Student: The target is a Roadblock/LC7 family protein from Nitrososphaeria, possibly a single domain of it, and the binder is an antibody Fv.

Target sequence: MNDNFYQQRLDEIFQENDIRFAGFIDSKGSLIRGKFREDIVPFETNDEQQKIFRELAYRVATRKNFDYSMGPVKYSASRREKLVMMSFPLKKNILLITTEPNVNIDRLAYKILQILEK

Starting VH and VL: VH: QVQLQESGPGLVKPSETLSLTCTVSGGSIGIGMLSWIRQPPGKGLEWIGYILFGEIIHYNPSLRSRVTISVDTSKNQFSLKLSSVTAADTAVYYCARIVPFDEETLGLSDIWGQGTMVTVSS VL: DIQMTQSPSSLSASVGDRVTITCQASQDVTDRLNWYQQKPGKAPKLLIYDADDLYTGVPSRFSGSGSGTDFTFTISSLQPEDIATYYCQQAYKPPRTFGLGTKVDIK

In silico complex, binder last:
């Protein structure tokens, strides 16, 4: 995957109105490319964001242990009071998205999956 | 640094139970995958089984009827018991700890003990 | 059980040579394929995980590729300290099975 791949997908993702953050994260929990929407003040600090990315990397790696029986994870979502977090495992990377709290999770997830498959 | 050390009798009589303990220092055994692997002299590696997250156990089907793997979190140890041993069970036995993402190393941690030779002989 | 067929069983090469070892799984293991190095009298050491990811501290002359059922391990420039037996292991489905090994010697 190259820089054009990530930026093109992020541009399409940010066309959805409710996106707060979108970013591609590597297997070590480091941000490859991503951003908050310009008008967003993050809830988390930079240090908290790094811990969130590392926890995500841990969770994705660990869940592969069940792929043989349940198939690969397509996406995961957590609905919090103040936001929704969604993750999309890729072959070597992970797309993390956060949104405003009142989104239809499954509808958005399927749009994102279509963007990732292009 | 995480280190693993196997301990137990090096000689076991046929029909008895082989019992080994792996002691983990410098890391928790409550995370990741705790495995036992063996290697008969001059032969390849055979996975025996593992405990995932201290709770979920998978055994090699060829050994499942004779194998028990357990964990003692208070001693930071996990153990192997192989019942009804024969000469075919003579091997070097290794323990291993595999953590898919270790926060201290910021990545995969795959650490093995040095191995212990177990001979089944009368 | 997923059988791992490793080839060749042994090889000899000169220092500086490119060495290639192959591993074939009896069913799709995605990229969940590891490569271990074992020196006589020592425990195996992980070199490559998930087909092509280099384990921490492993020299860059070691690499891996492949997915599905066909995998390749490469030493770009063989060194004297690389004399060992190399094993592939699938990490997709329990039991985590190993190939039979490839013994690498220096001519």
């Amino acid at each position: 995957m190259n820089d054009n791949f990530y930026q093109q997908r992020l541009d399409e993702i940010f066309q959805e109105n409710d996106i707060r953050f979108a970013g591609f994260i590597d297997s070590k929990g480091s941000l490859i490319r991503g951003k908050f929407r310009e008008d967003i003040v993050p809830f988390e600090t930079n240090d908290e964001q790094q811990k969130i990315f590392r926890e995500l990397a841990y969770r994705v790696a660990t869940r592969k242990n069940f792929d043989y029986s349940m198939g690969p994870v397509k996406y995961s979502a957590s609905r919090r009071e103040k936001l929704v977090m969604m993750s999309f495992p890729l072959k070597k990377n992970i797309l993390l998205i956060t949104t405003e709290p009142n989104v239809n999770i499954d509808r958005l997830a399927y749009k994102i999956l279509q963007i990732l498959e292009k | 640094q995480v280190q693993l050390q196997e301990s137990g009798p090096g000689l076991v009589k046929p029909s008895e139970t082989l019992s080994l303990t792996c002691t983990v220092s410098g890391g928790s055994i409550g995370i990741g995958m705790l495995s036992w692997i063996r290697q008969p002299p001059g032969k390849g590696l055979e996975w025996i089984g593992y405990i995932l997250f201290g709770e979920i156990i998978h055994y090699n089907p060829s050994l499942r009827s004779r194998v028990t793997i357990s964990v003692d979190t208070s001693k930071n140890q996990f153990s192997l018991k192989l019942s009804s041993v024969t000469a075919a069970d003579t091997a070097v036995y290794y323990c291993a700890r595999i953590v898919p993402f270790d926060e201290e190393t910021l990545g995969l941690s795959d650490i093995w003990g040095q191995g212990t030779m177990v001979t089944v002989s009368s | 059980d997923i059988q791992m067929t490793q080839s060749p069983s042994s090889l000899s090469a000169s220092v500086g040579d490119r060495v290639t070892i192959t591993c074939q799984a009896s069913q799709d293991v995605t990229d969940r394929l590891n490569w271990y190095q074992q020196k006589p009298g020592k425990a195996p050491k992980l070199l490559i995980y998930d087909a092509d990811d280099l384990y921490t501290g492993v020299p860059s002359r070691f690499s891996g590729s492949g997915s599905g059922t066909d995998f390749t391990f490469t030493i770009s420039s063989l060194q004297p300290e690389d004399i060992a037996t190399y094993y592939c292991q699938q990490a997709y489905k329990p039991p985590r099975t190993f190939g039979l090994g490839t013994k690498v010697d220096i001519k």

Where is the site?

Tutor: It is mainly helical, running from Arg54 to Tyr68 of the target, with Ser27, Lys28, Lys91 and Lys92 in nearby loops. Numbering is sequential along each chain, so it follows no antibody scheme. All structures and outcomes here are model predictions, plausible but not verified by experiment.

Student: What does VH L34V, in CDR-H1, do to the starting design?

Tutor: It ranks worse. Neither leucine nor valine holds a contact with the target, and VL Asp53 even gains packing against target Lys92, so the contacts don't explain the drop. The shorter side chain may support the loop less well.

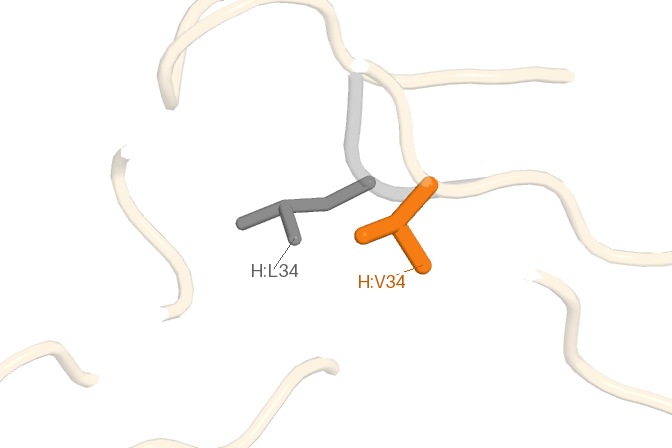
VH L34V, with no target residue near enough to draw; close-ups show the old side chain in gray, the new in orange and target residues in blue. Each close-up shows one of several predicted models, with close polar atoms joined by dashes; the text goes by what most predictions agree on, which may be fewer bonds.

Student: And VL P94V, in CDR-L3?

Tutor: The modelled interface deteriorates sharply. VL Pro94 rests against target Tyr68, whereas with valine the antibody cannot be placed reliably. Proline restricts the backbone and fits well against aromatic rings, and either property could matter here.

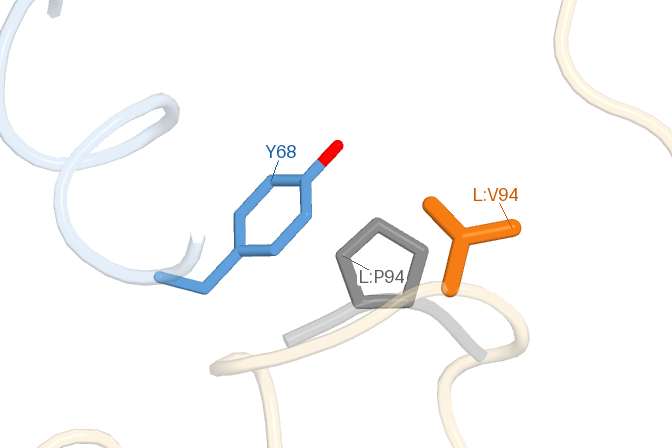
VL P94V beside target Tyr68.

Student: What about VH L34W/L106G, in CDR-H1 and CDR-H3?

Tutor: This pair is predicted to impair binding severely, and no dependable pose emerges. Glycine removes the VH Leu106 side chain that lay against target Arg54, while tryptophan adds bulk at a position with no stable target contact. Either could be responsible.

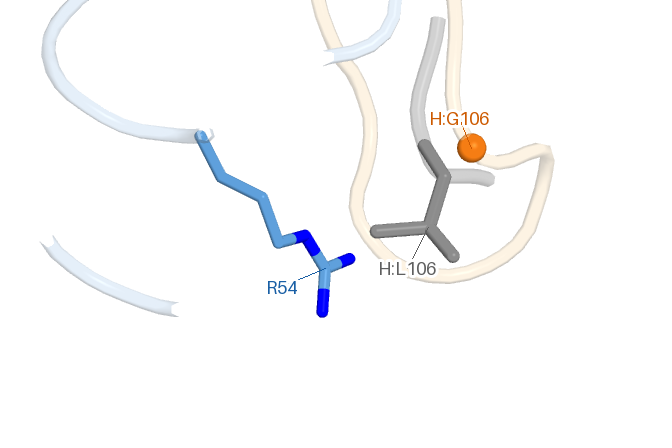
The VH L106G part of the pair, with target Arg54.

Student: How does VH E103M, in CDR-H3, fare?

Tutor: The modelled interface improves, making this the best design so far. Glutamate had no lasting contact, but methionine packs against target Arg54, Glu55 and Tyr58. A flexible, nonpolar chain can lie along an aromatic ring and the carbon stems of charged residues, which probably outweighs the lost packing of VL Arg32 on target Lys64.

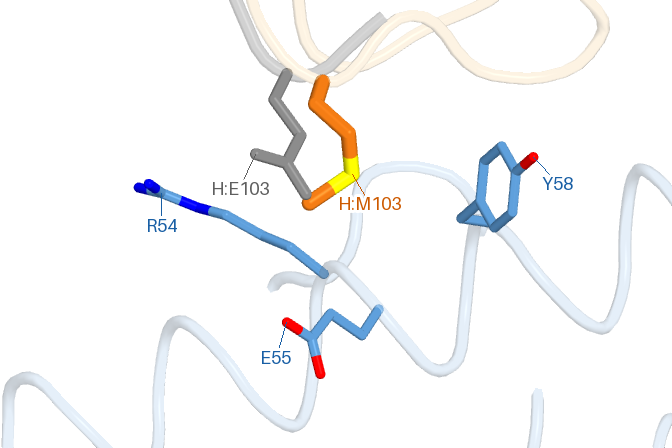
VH E103M with target Arg54, Glu55 and Tyr58.

Student: Suppose we add VH D110S, also in CDR-H3.

Tutor: That ranks better and is carried forward too. Neither residue engages the target, so the effect looks indirect, perhaps through a shift in the loop. VL Arg32 packs on target Lys64 again and hydrogen-bonds to its backbone, while VL Arg96 gains a hydrogen bond to target Asn65.

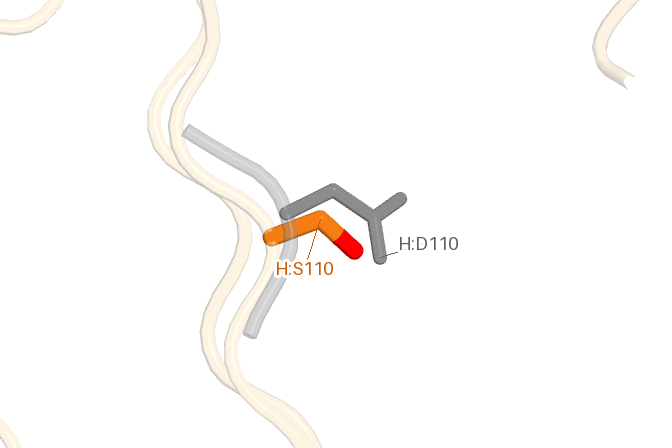
VH D110S, with no target residue within drawing range.

Student: What happens with VH P100M in the same loop?

Tutor: The rank is essentially unchanged, so proline stays. Both side chains cover target Ala61 and Thr62, a patch that seems to accept either nonpolar shape. VH His58 gains a hydrogen bond to target Tyr68 while VL Arg96 loses its bond to target Asn65, possibly an even trade.

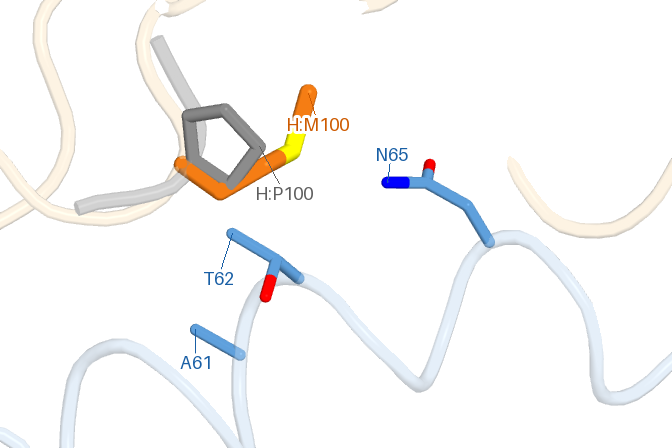
VH P100M with target Ala61, Thr62 and Asn65.

Student: And its neighbour, with VH F101D?

Tutor: Binding is predicted to be badly impaired. The phenylalanine ring sits against target Lys28, Ala57 and Tyr58, and aspartate keeps none of this. VH Pro100 shifts from target Thr62 to Tyr58, VH Leu106 leaves target Arg54, and VL Arg32 loses its hydrogen bond. Despite the positive charges nearby, this spot appears to need a broad nonpolar surface.

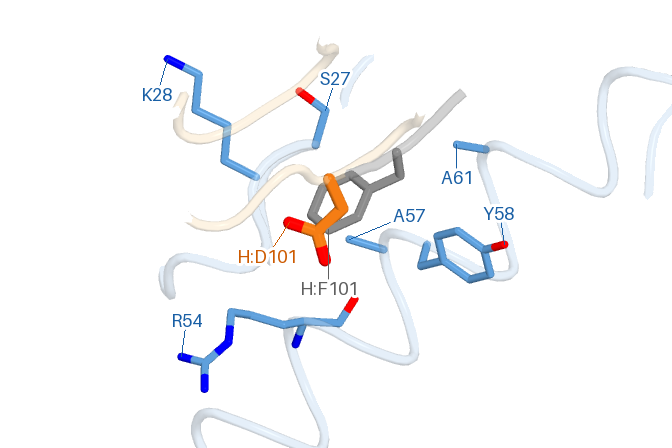
VH F101D among target Lys28, Arg54, Ala57 and Tyr58.

Student: Over in CDR-L2, what does VL D53W do?

Tutor: It ranks worse than the best design so far. Aspartate forms a salt bridge with target Lys92, whereas tryptophan only packs against it. VL Asp31 also loses its salt bridge to that lysine, and VL Asp50 its backbone hydrogen bond. The large ring probably disturbs the whole acidic cluster.

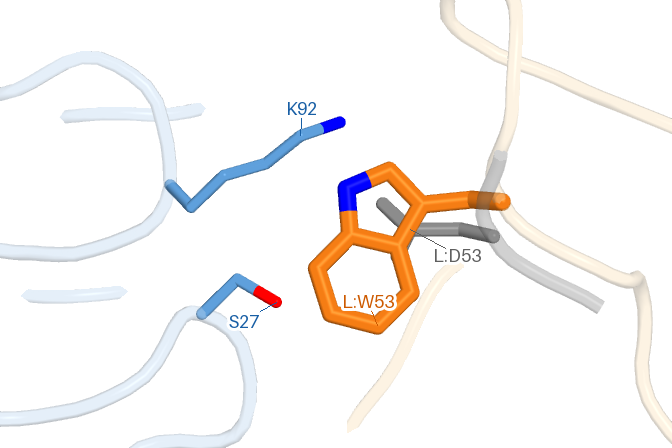
VL D53W near target Ser27 and Lys92.

Student: What about VH M103D?

Tutor: The modelled interface deteriorates. In the best design so far, VH Met103 leans on target Arg54; aspartate finds no stable partner, and VH Phe53 loses touch with target Thr62. As with the original glutamate, an acid near that arginine yields no salt bridge, which suggests packing is what counts here.

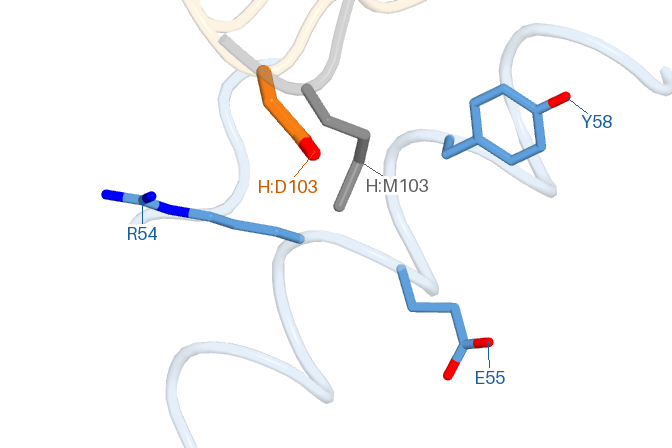
VH M103D with target Arg54, Glu55 and Tyr58.

Student: How does VH F101L compare?

Tutor: It is predicted to impair binding. Leucine still reaches target Lys28 and Tyr58, but exchanges Ala57 for Arg54. VH Pro100 again moves from target Thr62 to Tyr58, and the VL Arg32 hydrogen bond disappears. Being nonpolar apparently isn't sufficient without the ring's size and flatness.

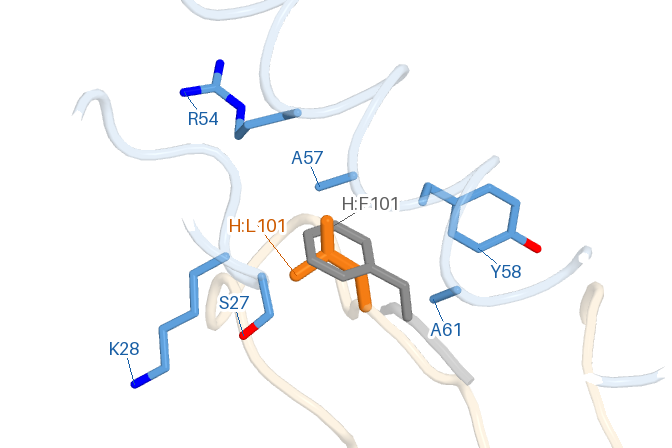
VH F101L among target Lys28, Arg54, Ala57 and Tyr58.

Student: And VL D53T?

Tutor: The modelled interface holds about level, and aspartate is retained. Threonine gives up the salt bridge and only grazes target Lys92, but the neighbouring aspartates keep their bonds, and VH His58 gains one to target Tyr68. This salt bridge therefore seems dispensable, and tryptophan's problem was more likely its bulk.

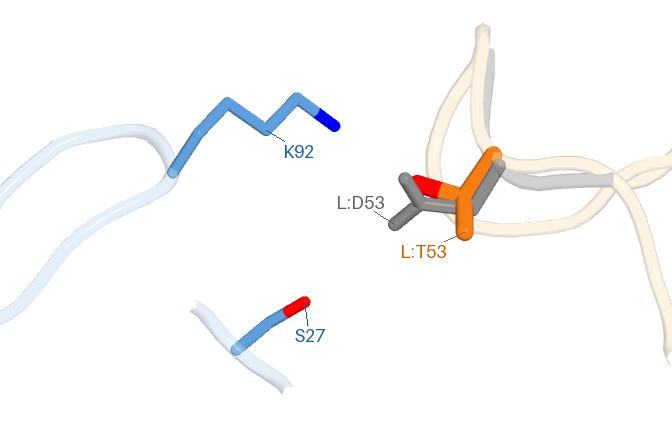
VL D53T near target Ser27 and Lys92.

Student: What does VL Y92F change in CDR-L3?

Tutor: It ranks about the same and isn't adopted. Both rings pack against target Asp67 and Tyr68, so the tyrosine hydroxyl seems to add little.

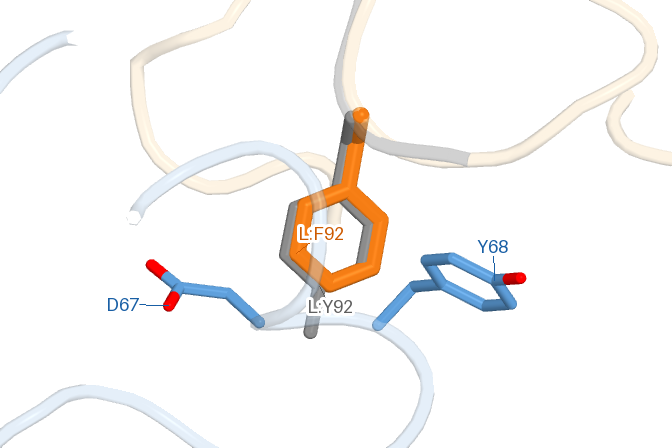
VL Y92F with target Asp67 and Tyr68.

Student: How about VH F101Q?

Tutor: This round ranks worse. Glutamine packs on target Lys28 and Tyr58 and adds a hydrogen bond to the Lys28 backbone, but misses Ala57. VH Pro100 picks up target Tyr58, and VL Arg32 again loses its bond to the target Lys64 backbone. The new polar contact evidently doesn't make up for the ring.

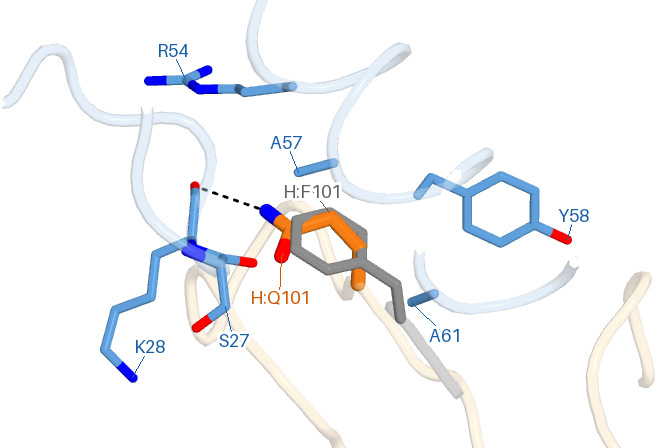
VH F101Q among target Lys28, Arg54, Ala57 and Tyr58.

Student: What comes of VH M33I/M103D, in CDR-H1 and CDR-H3?

Tutor: Together they are predicted to impair binding. Methionine and isoleucine at VH position 33 both just brush target Asn65, while aspartate again forfeits the packing on target Arg54. Since M103D ranks worse alone, it is the likelier cause.

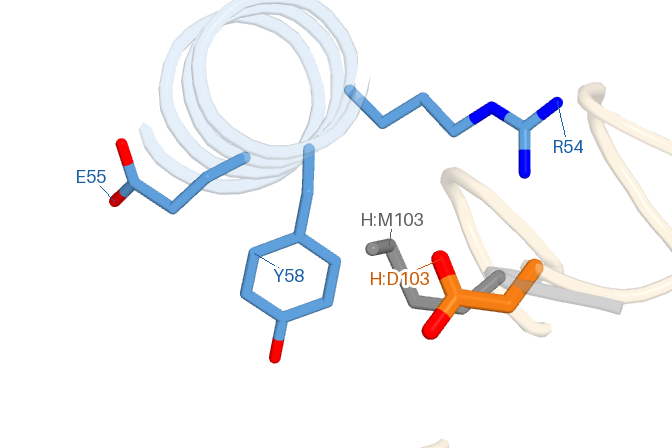
The VH M103D part of the pair, with target Arg54, Glu55 and Tyr58.

Student: And VH L106M?

Tutor: The modelled interface deteriorates. Both side chains pack on target Arg54, so the contacts offer no explanation. Leucine's branched, less flexible shape may simply fit better.

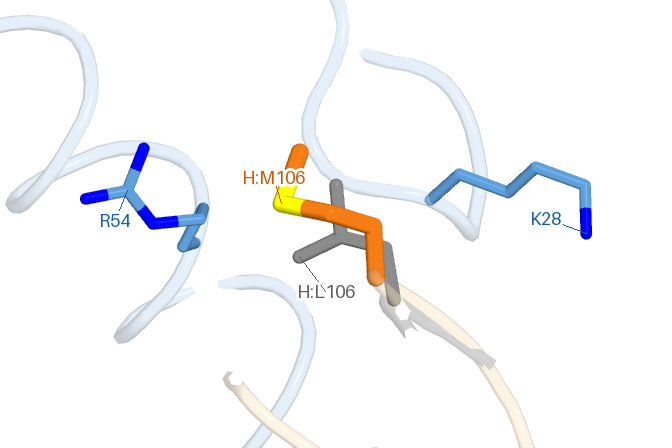
VH L106M near target Lys28 and Arg54.

Student: What about VH P100M/VL Y55H, in CDR-H3 and CDR-L2?

Tutor: The pair is predicted to improve binding and becomes the best design so far. The contacts change just as with P100M alone: methionine covers target Ala61 and Thr62, VH His58 bonds to target Tyr68, and VL Arg96 releases target Asn65. Neither tyrosine nor histidine at VL position 55 has a stable target contact. Because P100M alone is neutral, Y55H presumably helps indirectly, though it may need the methionine to do so.

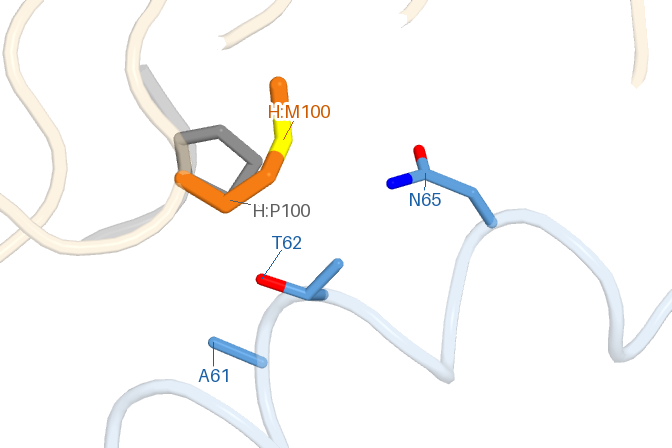
The VH P100M part of the pair, with target Ala61, Thr62 and Asn65.

Student: And VH M33I on that design?

Tutor: It makes no real difference to the rank, so methionine stays. Either residue only skims target Asn65, and although VL Arg96 regains its hydrogen bond there, no benefit shows.

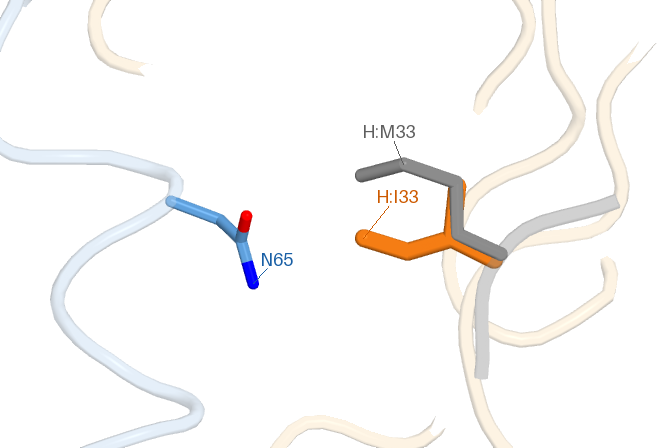
VH M33I beside target Asn65.

Student: Which design is best overall?

Tutor: The one carrying VH P100M/E103M/D110S and VL Y55H. It ranks far better than the start, and its interface is predicted with confidence.

Final VH and VL: VH: QVQLQESGPGLVKPSETLSLTCTVSGGSIGIGMLSWIRQPPGKGLEWIGYILFGEIIHYNPSLRSRVTISVDTSKNQFSLKLSSVTAADTAVYYCARIVMFDMETLGLSSIWGQGTMVTVSS VL: DIQMTQSPSSLSASVGDRVTITCQASQDVTDRLNWYQQKPGKAPKLLIYDADDLHTGVPSRFSGSGSGTDFTFTISSLQPEDIATYYCQQAYKPPRTFGLGTKVDIK

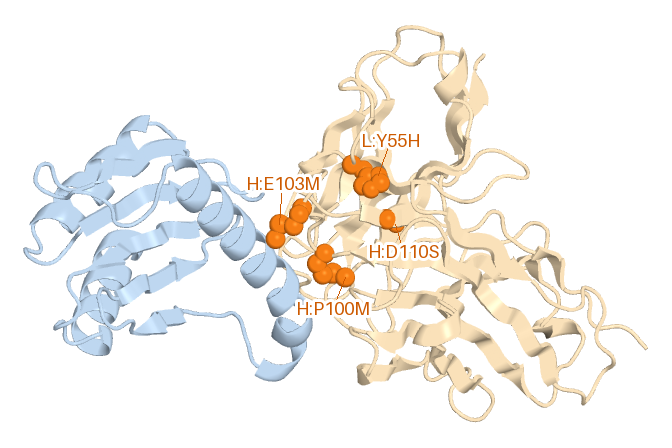
The whole final complex, with the target in pale blue, the binder in pale orange and side chains that differ from the start as orange spheres.

Student: So what does this target want from a binder?

Tutor: The predictions favor nonpolar packing along the helical site. That means an aromatic ring at VH 101 against target Lys28, Ala57 and Tyr58, methionine at VH 103 on Arg54 and Tyr58, and leucine at VH 106 on Arg54. Proline or methionine at VH 100 can cover target Ala61 and Thr62.

Further along, VH Leu52, Phe53 and Ile56 cover target Phe66, though none was varied. Target Tyr68 is met by VL Pro94, VL Lys93, an aromatic ring at VL 92 and a hydrogen bond from VH His58. VL Arg32 bonds to the target Lys64 backbone, and VL aspartates 31, 50, 52 and 53 gather around target Lys92, with threonine tolerated at 53.

Away from direct contact, the predictions favor keeping VH Leu34 and using VH Ser110, plus VL His55 alongside VH Met100. They argue against acids at VH 101 or 103, leucine or glutamine at VH 101, methionine at VH 106, valine at VL 94, and a bulky ring at VL 53.